User: The target is a bacterial enzyme, 2-succinyl-6-hydroxy-2,4-cyclohexadiene-1-carboxylate synthase. Its site combines largely hydrophobic helices with loops that expose backbone groups.

Target sequence: MLHYDEYGNRNNPTILLLHGAGALDTFCNQYCFSEQYHLIVPHLHGAGKSADIVYDPDVMKQELFELIDSLHKKKIGIIGHSLGGQLAIMLVCERQNQFSFAVFLSAWVNPNPKTVRMYCSLAGIAAKMLHIKWLVRFQGKYWNYTKEQVNYMADYSRFITPQVYQSFFAHTLDLRNVSAYLSIKVPMLAICGSGEVKDMKLSLDMLGKNTCCQTMILPKAGHDFPMRNSKELNAVLNDFLLGKIKEN

Starting 71-residue minibinder: MPEFLREFFEEMRRFRREAIRRGNRSLASFLRAVIAYVALLTQFYDPEFIREFLEELRRLVRRYVRRVFRR

This is the structural model for those sequences.
């Protein structure tokens, strides 16, 4: 069984939180939602207690469905960031009746095969930078992370192998190959930051082609906005979740 | 590509060529990884959005490289 962290009362509505590549603590500033929700944070391949497992989206999806089935809930919510956003799309497309809503944060879904091959090659070379403790701490401090978040990043990034790091890039979801997406009726919200690259904004536009998916660009926010812009994100999430209660 | 980022890569490549010329394989490998790391980072962030981080990283790497070359 996939390892996961739990927050909040198990009798509350469940939300599955799928973190970014290697970034188990992506949603640490959203754990306050545990006051109203039951939060499940699986350790995705390449992070936490799964740090040494090479990411494979088909295997990851199967393990996530096993976890979801073990919860014995009629429906759950799902929120994913970056890699976790791609996984959230895949899960919803395969079993939409098991999800009450979905939120996709910075989900890149329009890969160019040549660019992906280049990034996969670069990732193998760059992986050693993840093992340099002072660099990881420097990046974390410059992103205004807490001391605890910086220490966590430094402690776990050392275990990300070149193979694991490459796997995050090698398996980027191409939404053009997911024909089921446009027929999904699950209420959805897709967000990216204004400081993200153009290709992420194009991915947001692709997700918005499903009329059940609202889209938003969060101003003055980068790829790591769940951590750095949590007040703004949490306000948006709260409004979205409240709207879903009223509709039901 | 913004000018400051192009200058970053040019300086790192110059340092790497010098490390290779000196036979310092460890430094050459490190500089290759710095280049790859920054290239990947700018696939998620607009370079102008993280400009201050990149400029400070450039200064830190430059200081380290120059200290190594003085030996």
């Amino acid at each position: 069984m996939l390892h996961y962290d739990e927050y909040g009362n198990r009798n509350n509505p469940t939300i599955l939180l799928l973190h970014g590549a290697g970034a188990l603590d992506t949603f640490c500033n959203q754990y306050c939602f545990s006051e109203q929700y039951h939060l499940i944070v699986p350790h995705l391949h390449g992070a936490g207690k799964s740090a040494d497992i090479v990411y494979d989206p088909d295997v990851m999806k199967q393990e996530l469905f096993e976890l979801i089935d073990s919860l014995h809930k009629k429906k759950i919510g799902i929120i994913g960031h970056s890699l976790g956003g791609q996984l959230a799309i895949m899960l919803v497309c395969e079993r939409q009746n098991q999800f009450s809503f979905a939120v996709f944060l910075s989900a890149w879904v329009n890969p160019n095969p040549k660019t992906v091959r280049m990034y996969c090659s670069l990732a193998g070379i760059a992986a050693k930078m993840l093992h340099i403790k002072w660099l990881v701490r420097f990046q974390g401090k410059y992103w205004n992370y807490t001391k605890e978040q910086v220490n966590y990043m430094a402690d776990y990034s050392r275990f990300i192998t070149p193979q694991v790091y490459q796997s995050f890039f090698a398996h980027t979801l191409d939404l053009r190959n997911v024909s089921a997406y446009l027929s999904i009726k699950v209420p959805m919200l897709a967000i990216c930051g204004s400081g993200e690259v153009k290709d992420m904004k194009l991915s947001l536009d692709m997700l918005g082609k499903n009329t059940c998916c609202q889209t938003m660009i969060l101003p003055k926010a980068g790829h790591d906005f769940p951590m750095r812009n949590s007040k703004e994100l949490n306000a948006v999430l709260n409004d979205f979740l409240l709207g879903k209660i009223k509709e039901n | 590509m913004p000018e400051f980022l192009r200058e970053f890569f040019e300086e790192m490549r110059r340092f790497r060529r010098e490390a290779i010329r000196r036979g310092n394989r460890s430094l050459a490998s490190f500089l290759r990884a710095v280049i790859a790391y920054v290239a990947l980072l700018t696939q998620f962030y607009d370079p102008e959005f993280i400009r201050e981080f990149l400029e400070e990283l450039r200064r830190l790497v430059r200081r380290y490289v120059r200290r190594v070359f003085r030996r």

How does the binder sit?

Advisor: Its second and third helices lie against the target's helices, and their connecting loop reaches target Gly195 and His223. All structures and outcomes here are computed by comparing predicted interfaces, and none is measured.

User: Binder Leu40, in helix 2, touches target Tyr119, Leu122, Ala123, Tyr165 and Phe169. If we introduce L40Y, should we expect improvement?

Advisor: No, expect no meaningful change. Tyrosine meets target Ala123 and Ala126 and hydrogen-bonds to Tyr165, perhaps offsetting lost packing. The start remains the working design, which only an improved variant replaces.

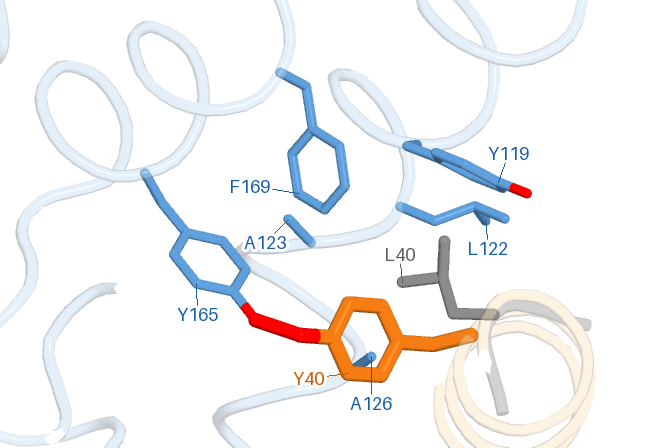
L40Y, with the old side chain gray, the new one orange and target residues, including Ala123 and Tyr165, blue. Here and below, any dashes link polar atoms that lie close in one sampled model; only those that persist from model to model count as bonds in the text.

User: Binder Phe49, in helix 3, rests on target Gly195 and Lys220 through Gly222. Suppose L40F/F49E were present. Would binding be poorer?

Advisor: No, it is predicted to be about as good. Phe40 keeps most of leucine's neighbors, while Glu49 trades loop packing for a possibly compensating salt bridge to target Arg228.

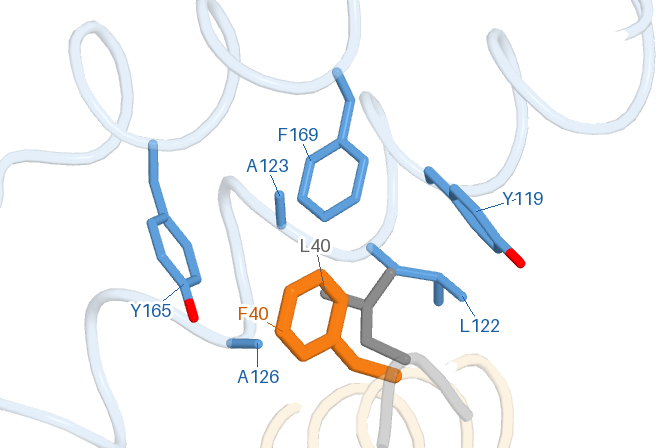
L40F among target Leu122, Tyr165 and Phe169.

User: Binder Phe44 ends helix 2 against target Phe169 and His223. Does F44R impair binding?

Advisor: No, it improves predicted binding and enters the working design. Arg44 stays against target His223 and gains a backbone-to-backbone hydrogen bond with Val197. That bond may help, though it does not require arginine.

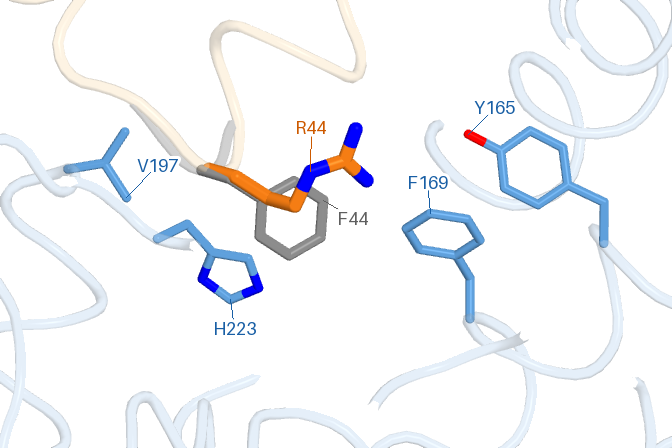
F44R beside target Phe169, Val197 and His223.

User: Binder Phe53, in helix 3, contacts target Phe138, Gln139, Tyr142 and Trp143. Should we expect F53Y to help?

Advisor: No, expect essentially the same binding. The ring keeps those neighbors, and the added hydroxyl finds no target partner.

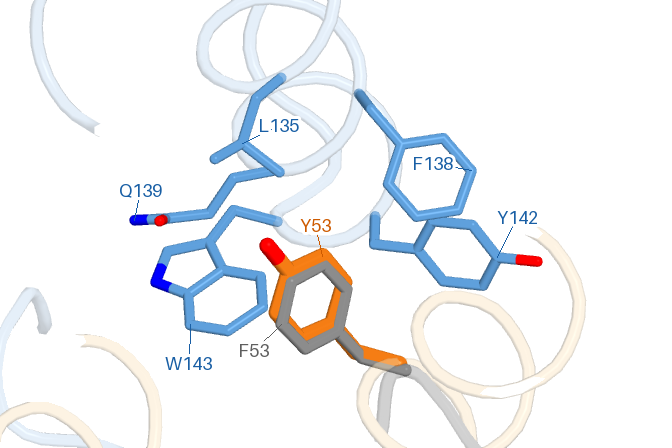
F53Y with target Phe138, Gln139, Tyr142 and Trp143.

User: In the binder's loop, Tyr45 hydrogen-bonds to target Trp143 and Asp224, and Asp46 pairs backbones with target Gly195. Would Y45Q/D46Y/F49V make a poorer binder?

Advisor: No, a better one is predicted, and all three edits carry forward. Gln45 bonds to the target's His223 backbone, Tyr46 keeps the backbone pairing while covering target Gly195 and Val197, and Val49 retains most of phenylalanine's contacts. The loops may fit together better, but no single edit can be credited.

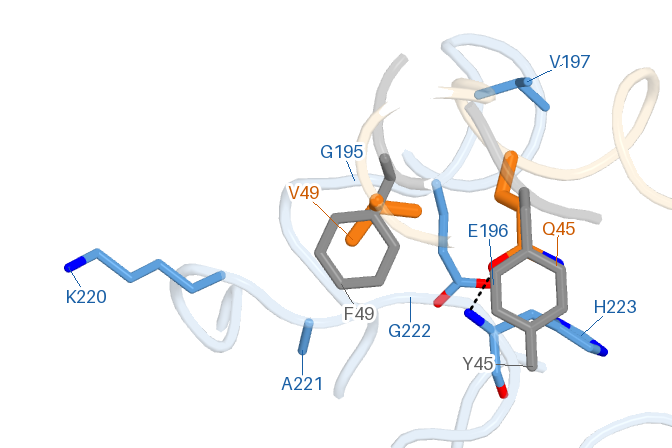
Y45Q/F49V near target Gly195, Gly222 and His223.

User: Binder Arg32, in helix 2, touches target Ile125; Val49 meets target Gly195, Ala221 and Gly222; Ile50 grazes target Tyr142. Does R32L/V49L/I50P impair binding?

Advisor: Yes, predicted binding is severely impaired. Leu32 and Pro50 keep similar contacts, but Leu49 loses its hold on the target. Proline, lacking a backbone NH, may disturb helix 3.

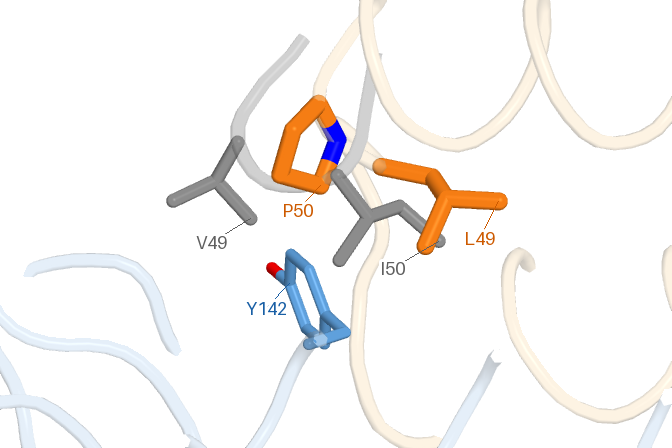
V49L/I50P near target Tyr142, with the old binder overlaid on the new pose.

User: Binder Arg44 now touches target Tyr119 and Phe169 and bonds to Val197 and His223. With R44M/V49E, should we expect improvement?

Advisor: No, expect little difference. Met44 keeps only target Tyr119 and Val197, while Glu49 adds hydrogen bonds to the target's Ala221 and Gly222 backbones. Gains and losses may cancel.

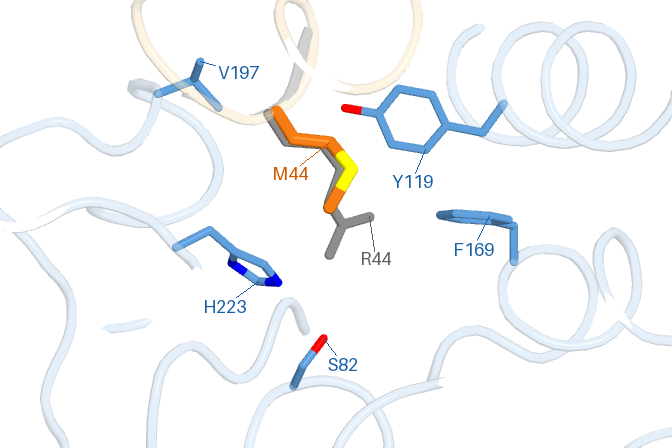
R44M beside target Tyr119, Val197 and His223.

User: Suppose R44F restored the original ring there. Would binding suffer?

Advisor: No, it is modelled as about equal. Phe44 lies against target Tyr119, Phe169 and His223 and now also makes the Val197 backbone bond, suggesting that arginine itself is dispensable here.

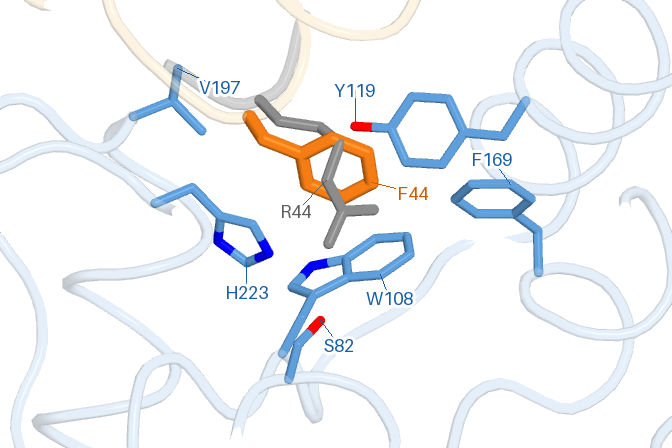
R44F among target Tyr119, Phe169, Val197 and His223.

User: Does I50P alone, at that glancing contact with target Tyr142, impair binding?

Advisor: Yes, predicted binding falls sharply. Proline touches target Tyr142 and Trp143, yet distant binder Phe30 loses target Ile132, Trp134 and Leu135. Strain early in helix 3 may alter how both helices sit.

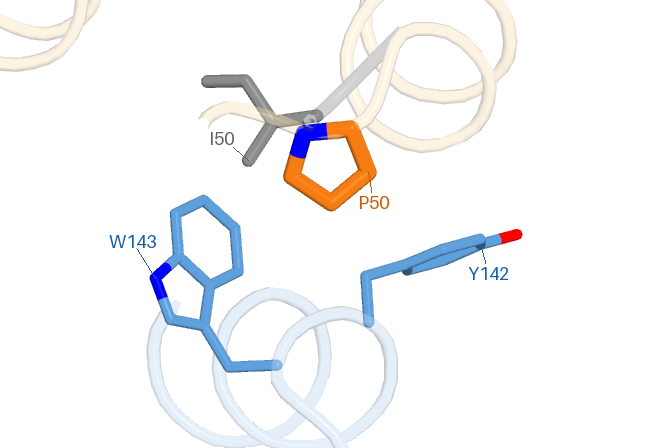
I50P by target Tyr142 and Trp143, with the old binder overlaid on the new pose.

User: Binder Ala36, in helix 2, faces target Leu122, Ile125 and Ala126, while Arg44 and Gln45 bond to target His223. Should A36W/R44Y/Q45H improve things?

Advisor: No, expect a steep decline. This variant cannot be placed reliably, so its contacts are unknown. Tryptophan may be too bulky for alanine's space, though that edit is not isolated.

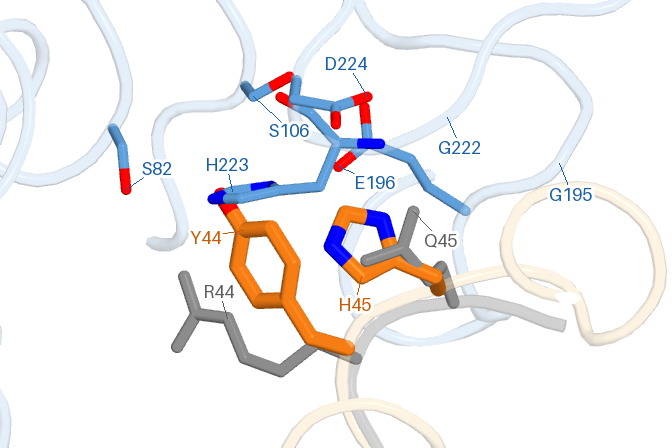
R44Y/Q45H overlaid on the earlier design's pose, near target Gly195 and His223.

User: Suppose A36V/L40W/R44L were present, along the helix 2 face that meets target Leu122 and Phe169. Would the binder be poorer?

Advisor: Yes, far poorer in the prediction. Val36 loses target Ala126, Trp40 loses target Ala123, and Leu44 cannot hydrogen-bond through its side chain. Extra bulk facing those alanines may prevent close seating.

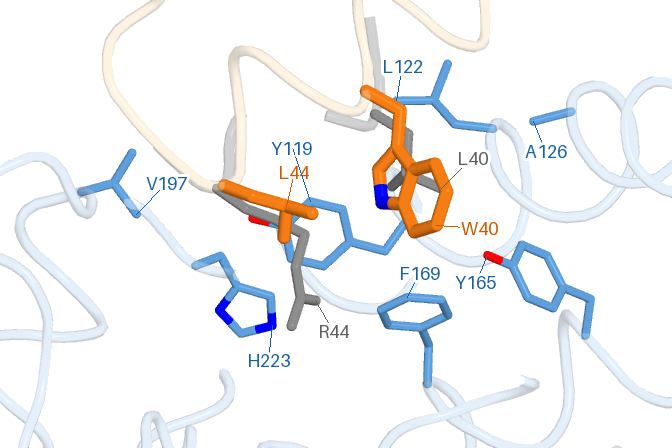
L40W/R44L among target Tyr119, Leu122, Phe169 and His223.

User: Binder Ala39, in helix 2, touches target Leu122, and Tyr64, in helix 3, touches target Trp134. Does A39V/Y64W impair binding?

Advisor: Yes, modelled binding is impaired. Val39 keeps its partner, but Trp64 has no stable contact and the binder shifts. Either enlargement could be responsible.

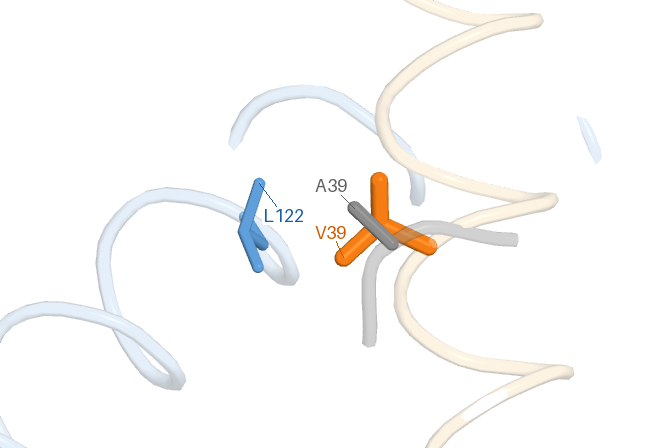
A39V beside target Leu122.

User: Binder Tyr37, in helix 2, lies on target Ala126 and Met129 and hydrogen-bonds to Gln139. Should we expect a gain from Y37M?

Advisor: No, expect no real change. Methionine keeps the packing and reaches target Tyr165, which may make up for the lost bond.

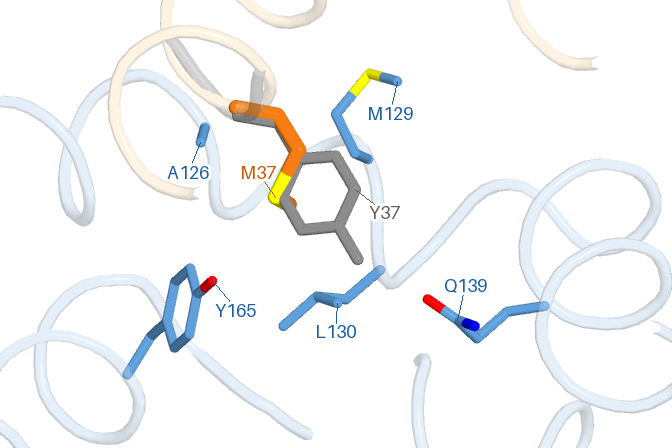
Y37M with target Ala126, Met129, Gln139 and Tyr165.

User: Suppose R32K changed the residue resting on target Ile125. Would binding weaken?

Advisor: No, it is expected to hold. Lysine makes the same contact, probably because it offers a similar hydrocarbon stem.

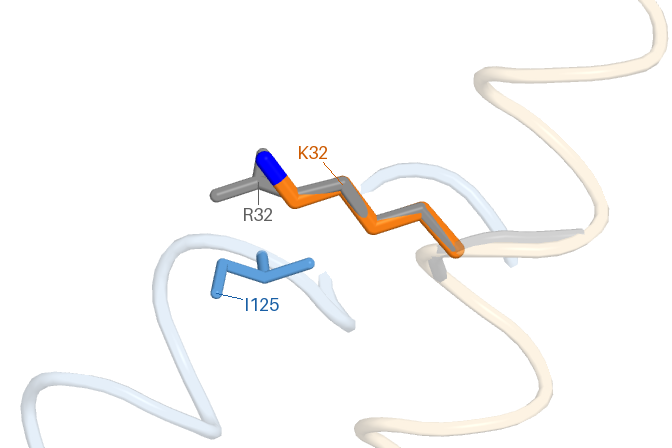
R32K beside target Ile125.

User: Binder Ala33, in helix 2, touches target Ala126; in helix 3, Ile50 skims target Tyr142 and Leu57 meets target Phe138. Does A33Y/I50M/L57N impair binding?

Advisor: Yes, the predicted loss is large. Tyr33 meets target Lys128 and Met129 instead, the other two keep their neighbors, and binder Arg44 loses its backbone bond. Crowding at 33 or polarity at 57 could explain it.

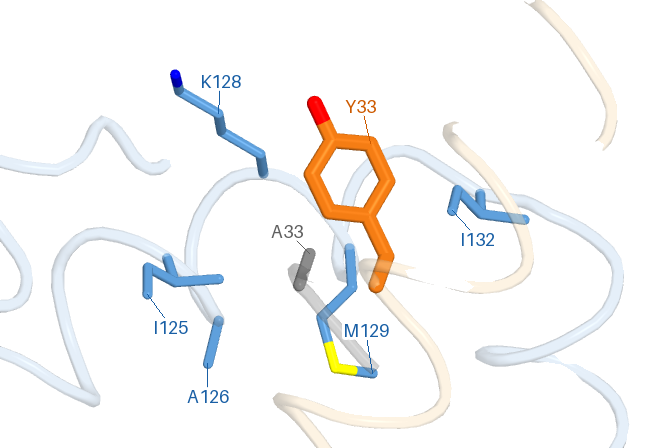
A33Y near target Ala126, Lys128 and Met129.

User: If we introduce only L57R, opposite target Phe138, should we expect improvement?

Advisor: No, expect a major decline. Arg57 finds no lasting partner, and binder positions 40, 44 and 49 each lose packing. A charged group probably suits this aromatic patch poorly.

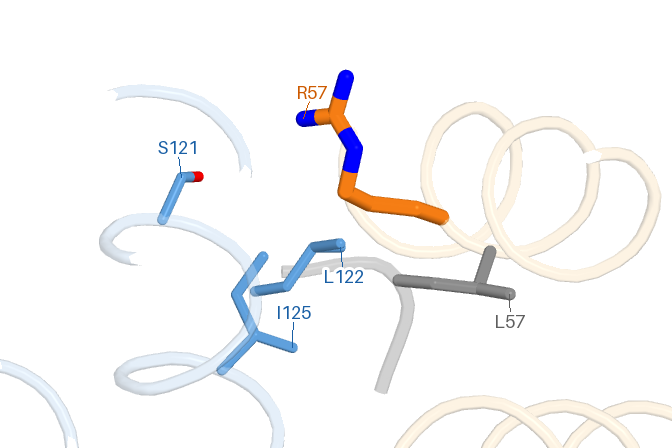
L57R with target Ser121, Leu122 and Ile125, the old binder overlaid on the new pose.

User: Binder Phe30, in helix 2, touches target Ile132, Trp134 and Leu135; Phe53 touches target Phe138, Gln139 and Tyr142. Would F30M/F53Y make a poorer binder?

Advisor: No, a better one is predicted, and it becomes the working design. Both residues keep those neighbors, and Tyr53 adds a hydrogen bond to target Gln139. Since F53Y is neutral in the earlier setting, the gain could reflect methionine's flexibility, the newly formed bond, or both.

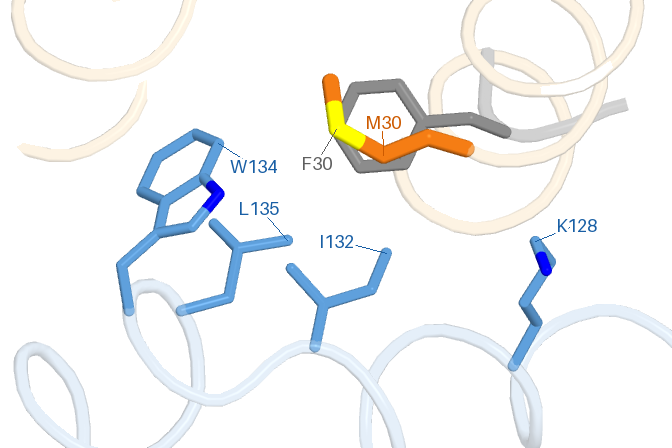
F30M against target Ile132, Trp134 and Leu135.

User: Which design is best overall?

Advisor: The one carrying F30M/F44R/Y45Q/D46Y/F49V/F53Y, which has a confidently modelled interface and is predicted to bind far better than the start.

Its sequence: MPEFLREFFEEMRRFRREAIRRGNRSLASMLRAVIAYVALLTQRQYPEVIREYLEELRRLVRRYVRRVFRR

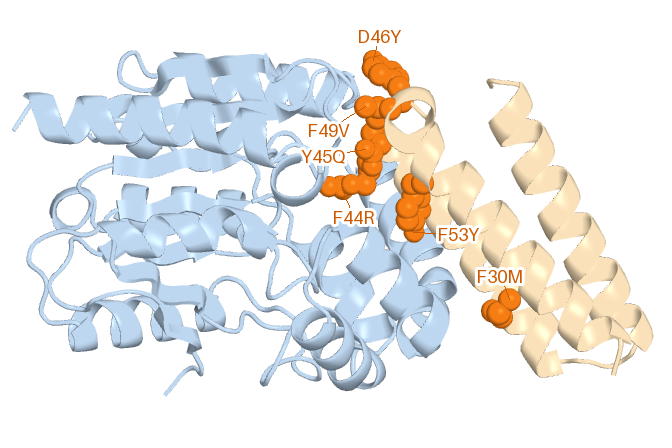
The final complex, with the target pale blue, the binder pale orange and changed side chains as orange spheres.

User: What does this target want from a binder?

Advisor: Along binder helix 2, the predictions favor a hydrophobic residue at 30, small ones at 33, 36 and 39, tyrosine or methionine at 37, and leucine or a single aromatic ring at 40. Around the loop, they favor backbone bonds to target Val197 and Gly195, with Gln45, Tyr46 and Val49 as a set, while position 44 accepts several side chains. In helix 3, they favor an aromatic residue at 53 and leucine at 57 against target Phe138.

They argue most clearly against proline at 50 and arginine at 57. Added bulk at 33, 36, 39 or 64 also looks unfavorable, though that evidence comes only from combined edits.